# Redesigning a minibinder against a Ruegeria CHAP domain

A loop leucine, next to a proline and lying against the binder's third helix, marked the site on the target, a CHAP domain-containing protein from Ruegeria.

Target sequence: MALQEVSKKRARGQRVWCVPYARDLSGIEIRGNAKDWWGRAQQVFERGKEPVVGAVMSFRATRGMPLGHVAVVSDILTNREVIVNHANWHRNKVSLKMGVKDVSKNNDWTLVRVESQPGRYGNPYPVNGFIYPAVDE

Starting binder, 77 residues: SILEEMIEIAKILREATGDKSLKKLLKQLISFIKRVKKKEGLSPEERAEYINLIGRNLDELGDLVAEDIEKRKKKNQ

Here is the predicted structure of the unmutated complex.
């Protein structure tokens, strides 16, 4: 039996996950769980504290979100507000044009709230920062 | 309650995997679910946010445990 092919079909077609979605959308080719992206990016991609359109927002792993999360910045609205596209923030769904607000004291994007309904923001979540796509050489 | 069911699912997953990293993550999530269970005064929206967060993380950890079990079965064959 082609167990590898069965595994590919399960991963490919069974659920949406934030990592494969972010990888496909941003072109940032990092593997592993979302929580691993921040560390793995250090040697391959630029990282920073400021959002850029096309960058991956890297959420820190927490007890309630033990695998972290990644989202792709699609728009920058203000110094504290961006729009992201991501998957599996709402369970097993792709979410487009979702607001994210920086609620950190120093405007350094270390703590954010994600839009749960239009104009309504949810709980705060810690963020590592942003992983920037490679520039064409 | 749904939170009690989620705790039981997480415990089953933790016992099923031999991967120490997955066991640690599941232990952390169980602790988190217990904290959420103790919270009082949650609005329906806040409660739904916690249930969604826990559920999507159980889904992902469940898939990782299933992958671990399959890898171990192949090594024993």
């Amino acid at each position: 039996m082609a167990l590898q092919e069965v595994s590919k079909k399960r991963a490919r077609g069974q659920r949406v996950w934030c990592v494969p979605y972010a990888r496909d959308l941003s072109g940032i080719e990092i593997r592993g769980n979302a929580k691993d992206w921040w560390g793995r990016a250090q040697q391959v991609f630029e990282r920073g504290k400021e959002p850029v359109v096309g960058a991956v927002m890297s959420f820190r792993a927490t007890r309630g979100m033990p695998l972290g999360h990644v989202a792709v910045v699609s728009d920058i609205l203000t110094n504290r507000e961006v729009i992201v596209n991501h998957a599996n923030w709402h369970r097993n769904k792709v979410s487009l044009k979702m607001g994210v607000k920086d609620v950190s004291k120093n405007n350094d994007w270390t703590l954010v709230r994600v839009e749960s309904q239009p104009g309504r923001y949810g709980n705060p979540y810690p963020v590592n920062g942003f992983i920037y796509p490679a520039v064409d050489e | 309650s749904i939170l009690e069911e989620m705790i039981e699912i997480a415990k089953i997953l933790r016992e099923a995997t031999g991967d120490k990293s997955l066991k640690k993550l599941l232990k952390q999530l169980i602790s988190f679910i217990k904290r959420v269970k103790k919270k009082e005064g949650l609005s329906p929206e806040e409660r739904a946010e916690y249930i969604n967060l826990i559920g999507r993380n159980l889904d992902e950890l469940g898939d990782l445990v299933a992958e671990d079990i399959e890898k171990r079965k192949k090594k024993n064959q």

That leucine, Leu67, ended the target's Arg63–Leu67 stretch, which met binder helices 2 and 3. Each candidate carried binder substitutions made on the baseline, the best design so far. All structures and outcomes came from computation, and none was measured experimentally.

## Candidate 1

The substitutions were Leu25→Ala/Gln28→Leu/Arg47→Glu/Arg56→Val. Binder Leu25 had touched target Pro66, Gln28 had grazed target Arg63, and Arg47 had lacked a steady partner. Arg56 had packed against target Asn88, Trp89 and Arg91, making backbone hydrogen bonds there.

The candidate ranked higher and became the baseline. Ala25 kept Pro66, Leu28 settled against Arg63, and Val56 retained Asn88 and Arg91 without hydrogen bonds. Removing positive charge beside Arg91 may have helped, although no substitution was isolated.

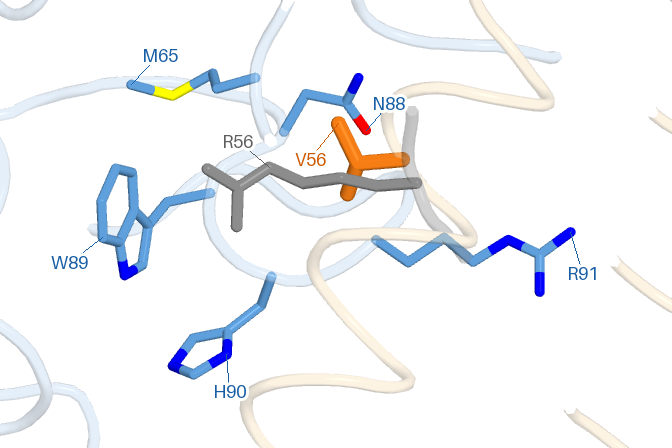
Arg56→Val near target Asn88, Trp89 and Arg91, with the old side chain gray, the new orange and the target blue. Only one of the repeated predictions is pictured each time, with dashes for its possible hydrogen bonds; the description keeps to bonds found in a majority of the models.

## Candidate 2

In Phe32→His/Glu46→Gly/Leu61→Gln/Glu70→Asp, the phenylalanine had covered target Arg63 and Gly64, and the leucine target Leu67. Binder Glu46 had brushed target Arg120, while Glu70 made no lasting contact.

Predicted binding weakened greatly, and no reliable pose emerged. Making two hydrophobic contact residues polar was a plausible cause.

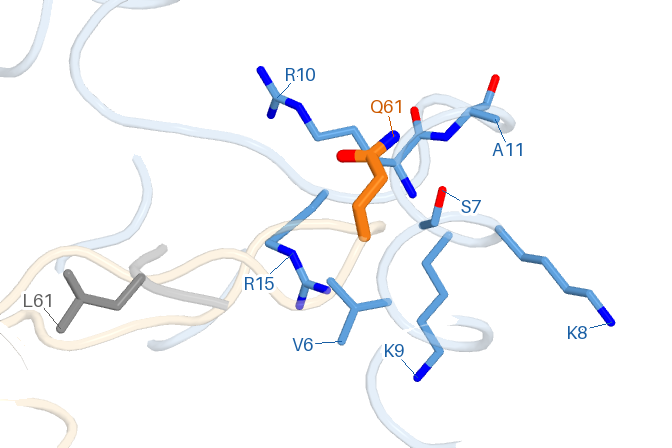
Leu61→Gln, overlaid on the earlier pose, near target Ser7, Arg10 and Arg15.

## Candidate 3

Next came Asn57→Leu/Leu61→Met/Gly62→Val/Ile69→Gln. Binder Asn57 had hydrogen-bonded to the target's Gly64 backbone and touched its Met65 and Pro66, while Leu61 met target Leu67. The other two had no steady partners.

This candidate ranked far lower and could not be placed confidently. Leucine cannot make asparagine's side-chain hydrogen bond, which may have contributed.

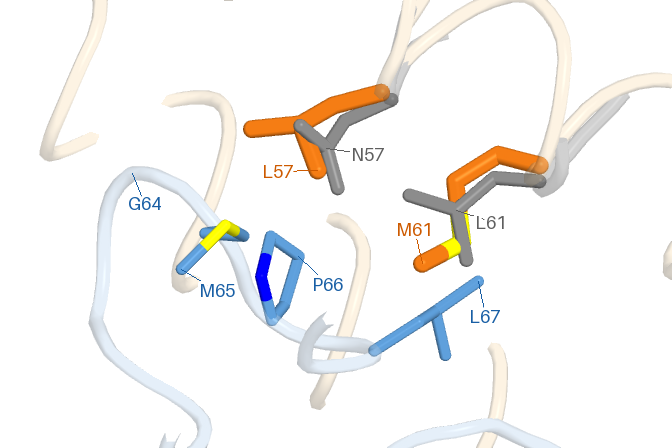
Asn57→Leu/Leu61→Met, overlaid on the earlier pose, beside target Gly64–Leu67.

## Candidate 4

Gly55→Ala/Glu60→Gln altered marginal contacts, the glycine's with target Arg91 and the glutamate's with target Trp17 and Leu67.

The ranking hardly moved, so the baseline stayed. Ala55 rested on Arg91 and Gln60 on Leu67, apparently adding little.

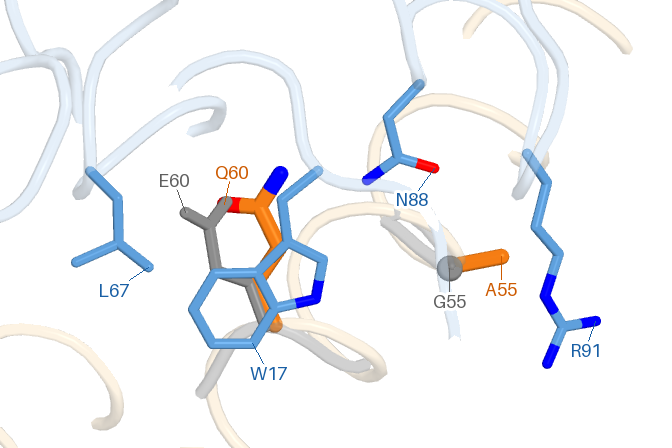
Gly55→Ala/Glu60→Gln with target Trp17, Leu67 and Arg91.

## Candidate 5

Glu8→Lys/Glu60→Gln reversed a noncontacting charge in helix 1 and neutralized the glutamate skimming target Trp17 and Leu67.

Predicted binding was essentially unchanged, and neither substitution was kept. Gln60 lay against both residues and binder Asp59 also reached Trp17, so the charge at position 60 seemed dispensable.

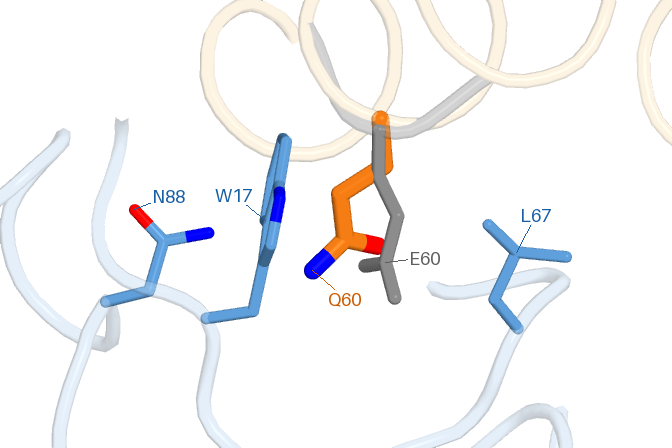
Glu60→Gln near target Trp17, Leu67 and Asn88.

## Candidate 6

Leu29→Arg/Leu61→Tyr replaced one leucine lying on target Gly64 and Pro66 and another on target Leu67.

The pair ranked far lower, with no dependable pose. A long cation and a bulky ring may have fitted this largely nonpolar patch poorly.

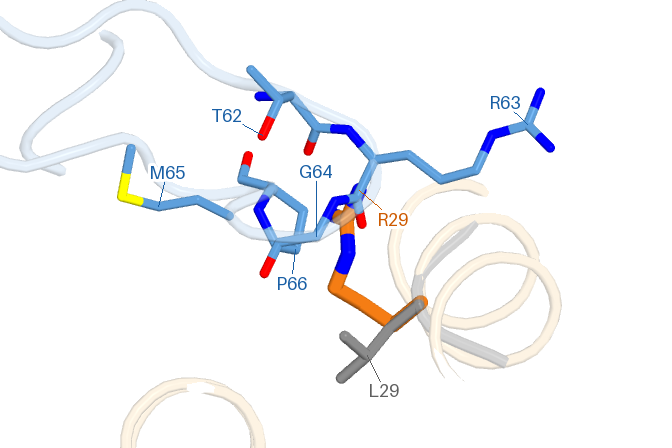
Leu29→Arg, overlaid on the earlier pose, near target Arg63, Gly64 and Pro66.

## Candidate 7

Before Leu13→Glu/Glu45→Asp, the leucine had just reached target Leu3, and the glutamate had leaned on target Arg120.

Binding was predicted to weaken sharply, and the binder's placement became uncertain. A charge at position 13 might have disturbed helix packing, or the shorter aspartate might have missed Arg120.

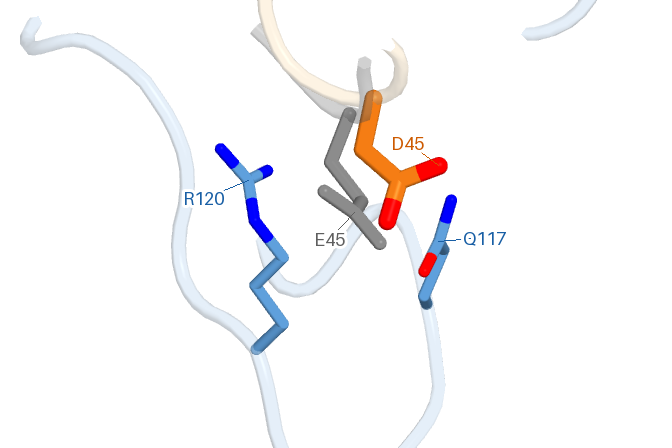
Glu45→Asp, overlaid on the earlier pose, with target Gln117 and Arg120.

## Candidate 8

Lys27→Arg/Gly55→Ala/Glu60→Gln changed a noncontacting lysine, the glycine near target Arg91 and the glutamate near target Trp17 and Leu67.

It ranked about level with the baseline and was set aside. Ala55 and Gln60 made fuller contact with those neighbors, again without evident benefit.

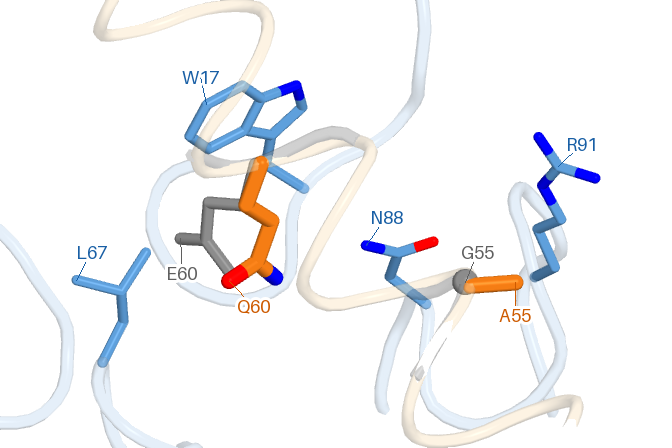
Gly55→Ala/Glu60→Gln beside target Trp17, Leu67, Asn88 and Arg91.

## Candidate 9

In Lys27→Arg/Tyr50→Asn/Gly55→Ala, the lysine had lacked a partner, while the tyrosine and glycine had grazed target Asn123 and Arg91, respectively.

The combination was predicted to strengthen binding and became the baseline. Asn50 hydrogen-bonded to Asn123, and Ala55 met Arg91. Because the other two substitutions appeared in the neutral candidate 8, Asn50 was the likeliest contributor.

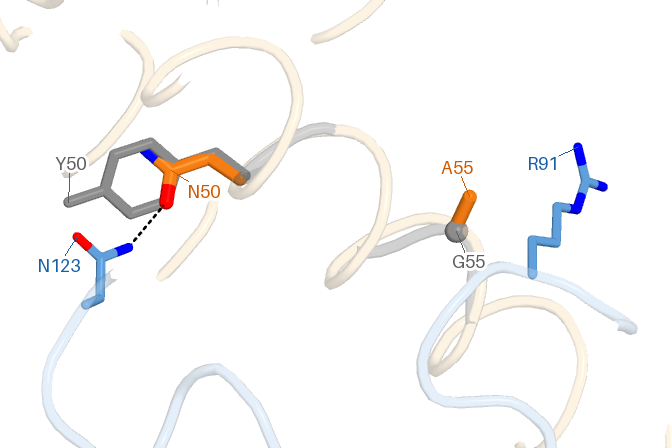
Tyr50→Asn/Gly55→Ala with target Arg91 and Asn123.

## Candidate 10

Arg35→Glu/Glu46→Asp/Val56→Ile/Leu61→Val followed. Binder Arg35 had sat against the like-charged target Arg63, and Glu46 had brushed target Arg120. Val56 had touched target Asn88 and Arg91, and Leu61 target Leu67.

The candidate ranked lower. Yet Glu35 and Asp46 formed salt bridges with those arginines, Ile56 added target Trp89, and Val61 kept Leu67. These contacts did not explain the decline.

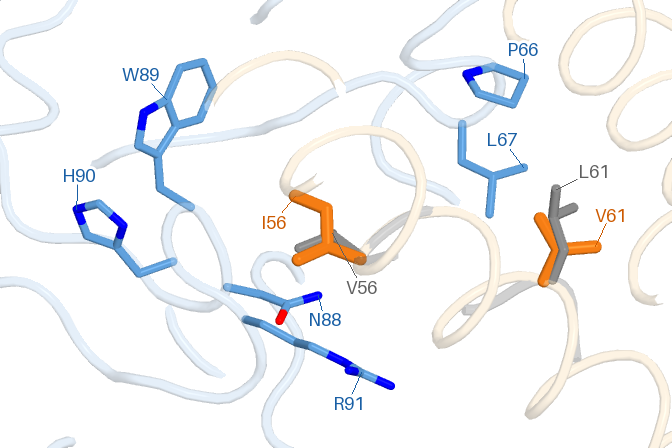
Val56→Ile/Leu61→Val near target Leu67, Asn88, Trp89 and Arg91.

## Candidate 11

Ala25→Lys/Leu61→Ile changed the residues resting on target Pro66 and Leu67, respectively.

Modelled binding weakened greatly, although both contacts survived and others appeared elsewhere. Lys25 now approached target Lys35, suggesting charge repulsion, though the β-branched Ile61 may have shared responsibility.

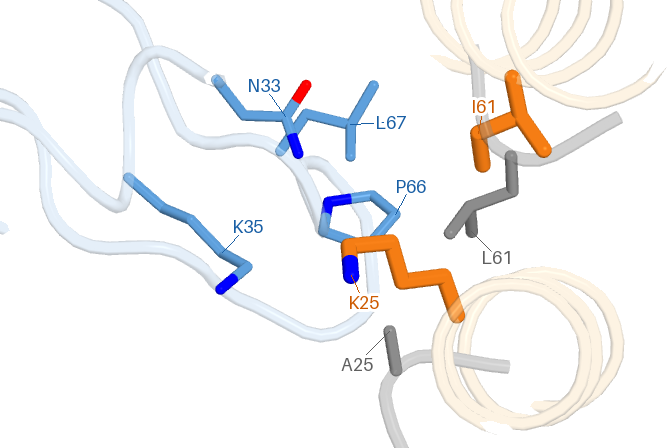
Ala25→Lys/Leu61→Ile with target Lys35, Pro66 and Leu67.

## Candidate 12

Phe32→Tyr/Glu46→Asp/Val56→His/Leu64→Arg affected, in order, contacts with the target's Arg63 and Gly64, Arg120 (faintly), Asn88 and Arg91, and Leu67.

It ranked far below the baseline and gave no trustworthy pose. Placing charged Arg64 against hydrophobic target Leu67 was one possible cause.

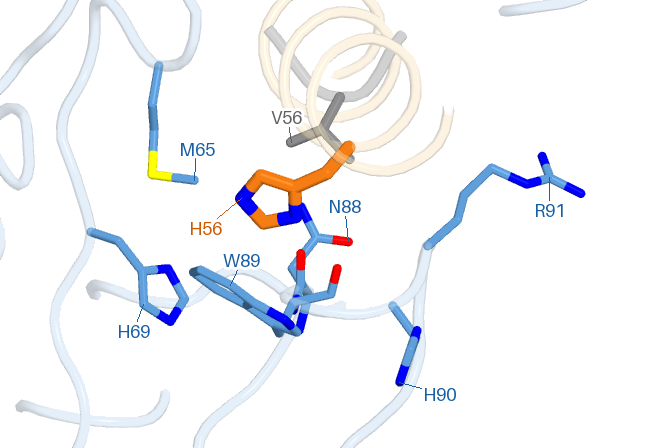
Val56→His near target Met65, His69 and Asn88–Arg91.

## Candidate 13

In Ala25→Gly/Val56→Ser/Leu64→Met/Glu67→Ala, the alanine had met target Pro66, the valine target Asn88 and Arg91, and the leucine target Leu67. Binder Glu67 had no steady partner.

Predicted binding fell steeply, leaving the pose unresolved. Glycine and serine offer less nonpolar surface, and glycine may also have loosened helix 2.

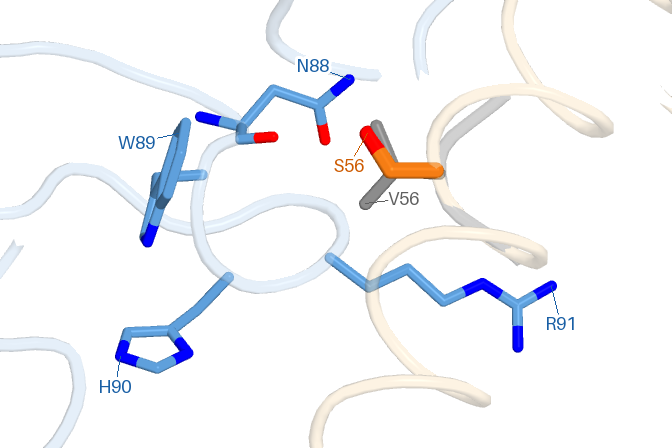
Val56→Ser, overlaid on the earlier pose, beside target Asn88–Arg91.

## Candidate 14

Glu15→Asp/Gly62→Asp changed two residues without lasting target contacts.

The pair ranked higher and was carried forward. Asp15 remained off the interface, and Asp62 only grazed target Leu3 and Ser7, so contacts explained little. Aspartate might have steadied helix 3 relative to glycine or attracted nearby target Arg10.

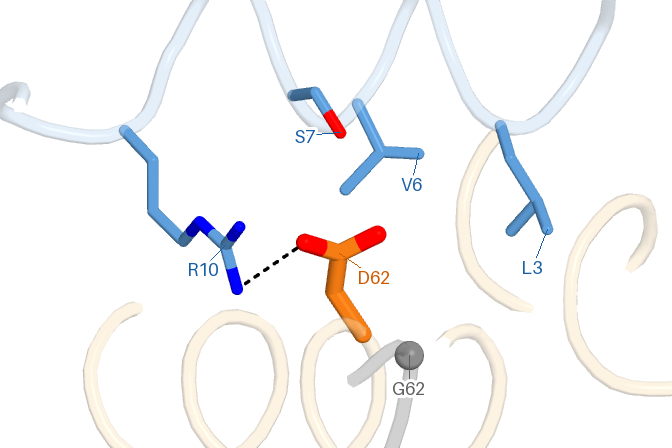
Gly62→Asp with target Leu3, Ser7 and Arg10.

## Candidate 15

Ile12→Met/Leu29→Trp/Leu61→Ile replaced a noncontacting isoleucine, the leucine on target Gly64 and Pro66, and the leucine on target Leu67.

A much lower ranking followed. Trp29 kept its partners and Met12 brushed target Met1, but Ile61 only skimmed the loop. Binder Ala25 and Arg35 lost target Pro66 and Arg63, perhaps because the bulky indole displaced helix 2.

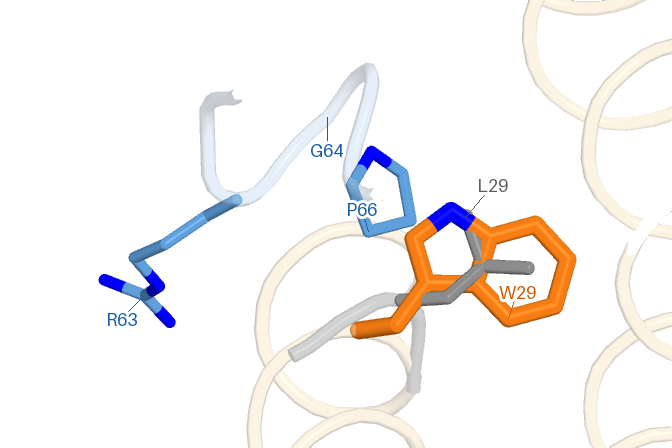
Leu29→Trp beside target Arg63, Gly64 and Pro66.

## Candidate 16

Before Ala25→Val/Asn52→Gly, the alanine had touched target Pro66, and the asparagine had hydrogen-bonded to the backbone of target Trp89 and Arg91.

These substitutions were predicted to weaken binding severely. Gly52 lost those bonds, and although Val25 kept Pro66, binder Leu29 left that loop and Glu49 shifted toward target Ser116. Either the missing bonds or crowding by valine could have been responsible.

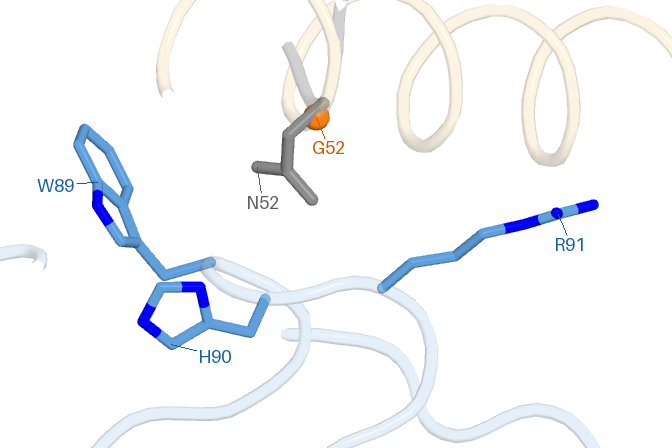
Asn52→Gly with target Trp89, His90 and Arg91.

## Candidate 17

In Glu5→Lys/Glu60→Gln/Lys73→Arg, only Glu60 had held steady contacts, with target Trp17 and Leu67.

The ranking was practically unaltered, and the baseline stood. Gln60 kept both partners. Binder Asp59 gained a backbone hydrogen bond with target Arg15 while Asn50 lost its bond to target Asn123, so these changes were perhaps minor or offsetting.

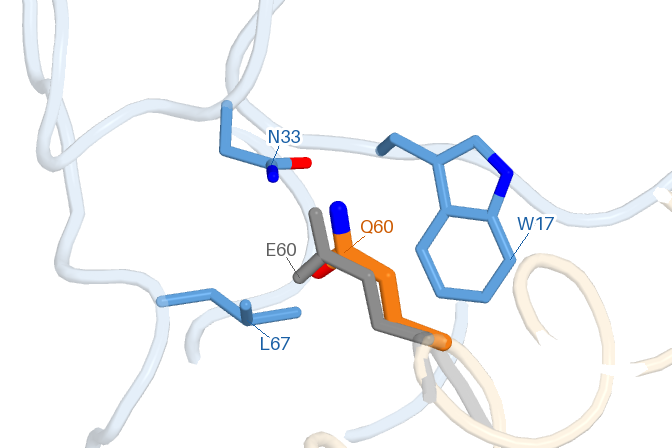
Glu60→Gln near target Trp17, Asn33 and Leu67.

## The resulting design

Candidate 14 was best overall and ranked far above the start, with a confidently predicted interface. It carried Glu15→Asp/Leu25→Ala/Lys27→Arg/Gln28→Leu/Arg47→Glu/Tyr50→Asn/Gly55→Ala/Arg56→Val/Gly62→Asp.

Final sequence: SILEEMIEIAKILRDATGDKSLKKALRLLISFIKRVKKKEGLSPEEEAENINLIAVNLDELDDLVAEDIEKRKKKNQ

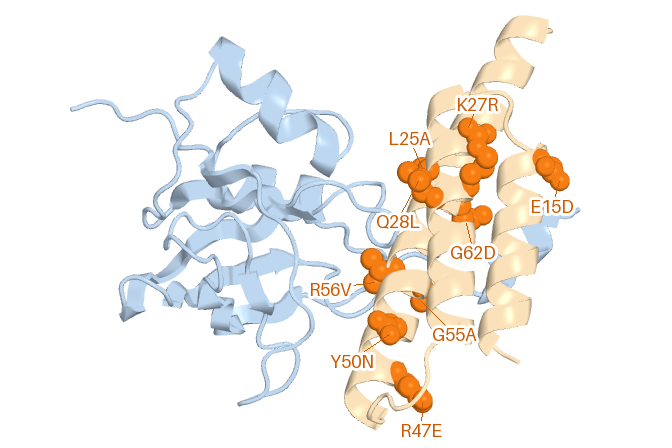
The final complex, with the target pale blue, the binder pale orange and substituted side chains as orange spheres.

## What the target wanted

The predictions favored nonpolar cover for the target's Arg63–Leu67 loop: a small Ala25, leucines at binder positions 28, 29, 61 and 64, and Phe32. Compact Val56 suited target Asn88 and Arg91.

The best-ranked designs also kept polar anchors. Binder Asn52 and Asn57 bonded to target backbone, Glu49 and Asn50 engaged target Asn123, Asp59 paired with target Arg15 and Arg91, and Glu45 met target Arg120. Position 60 accepted glutamate or glutamine, and aspartate at 62 accompanied a gain.

The predictions disfavored candidates that removed the backbone-binding asparagines or brought positive charge or large rings against target Pro66 and Leu67. Every candidate replacing binder Leu61 ranked lower. Since substitutions always came in groups, these preferences remained inferences.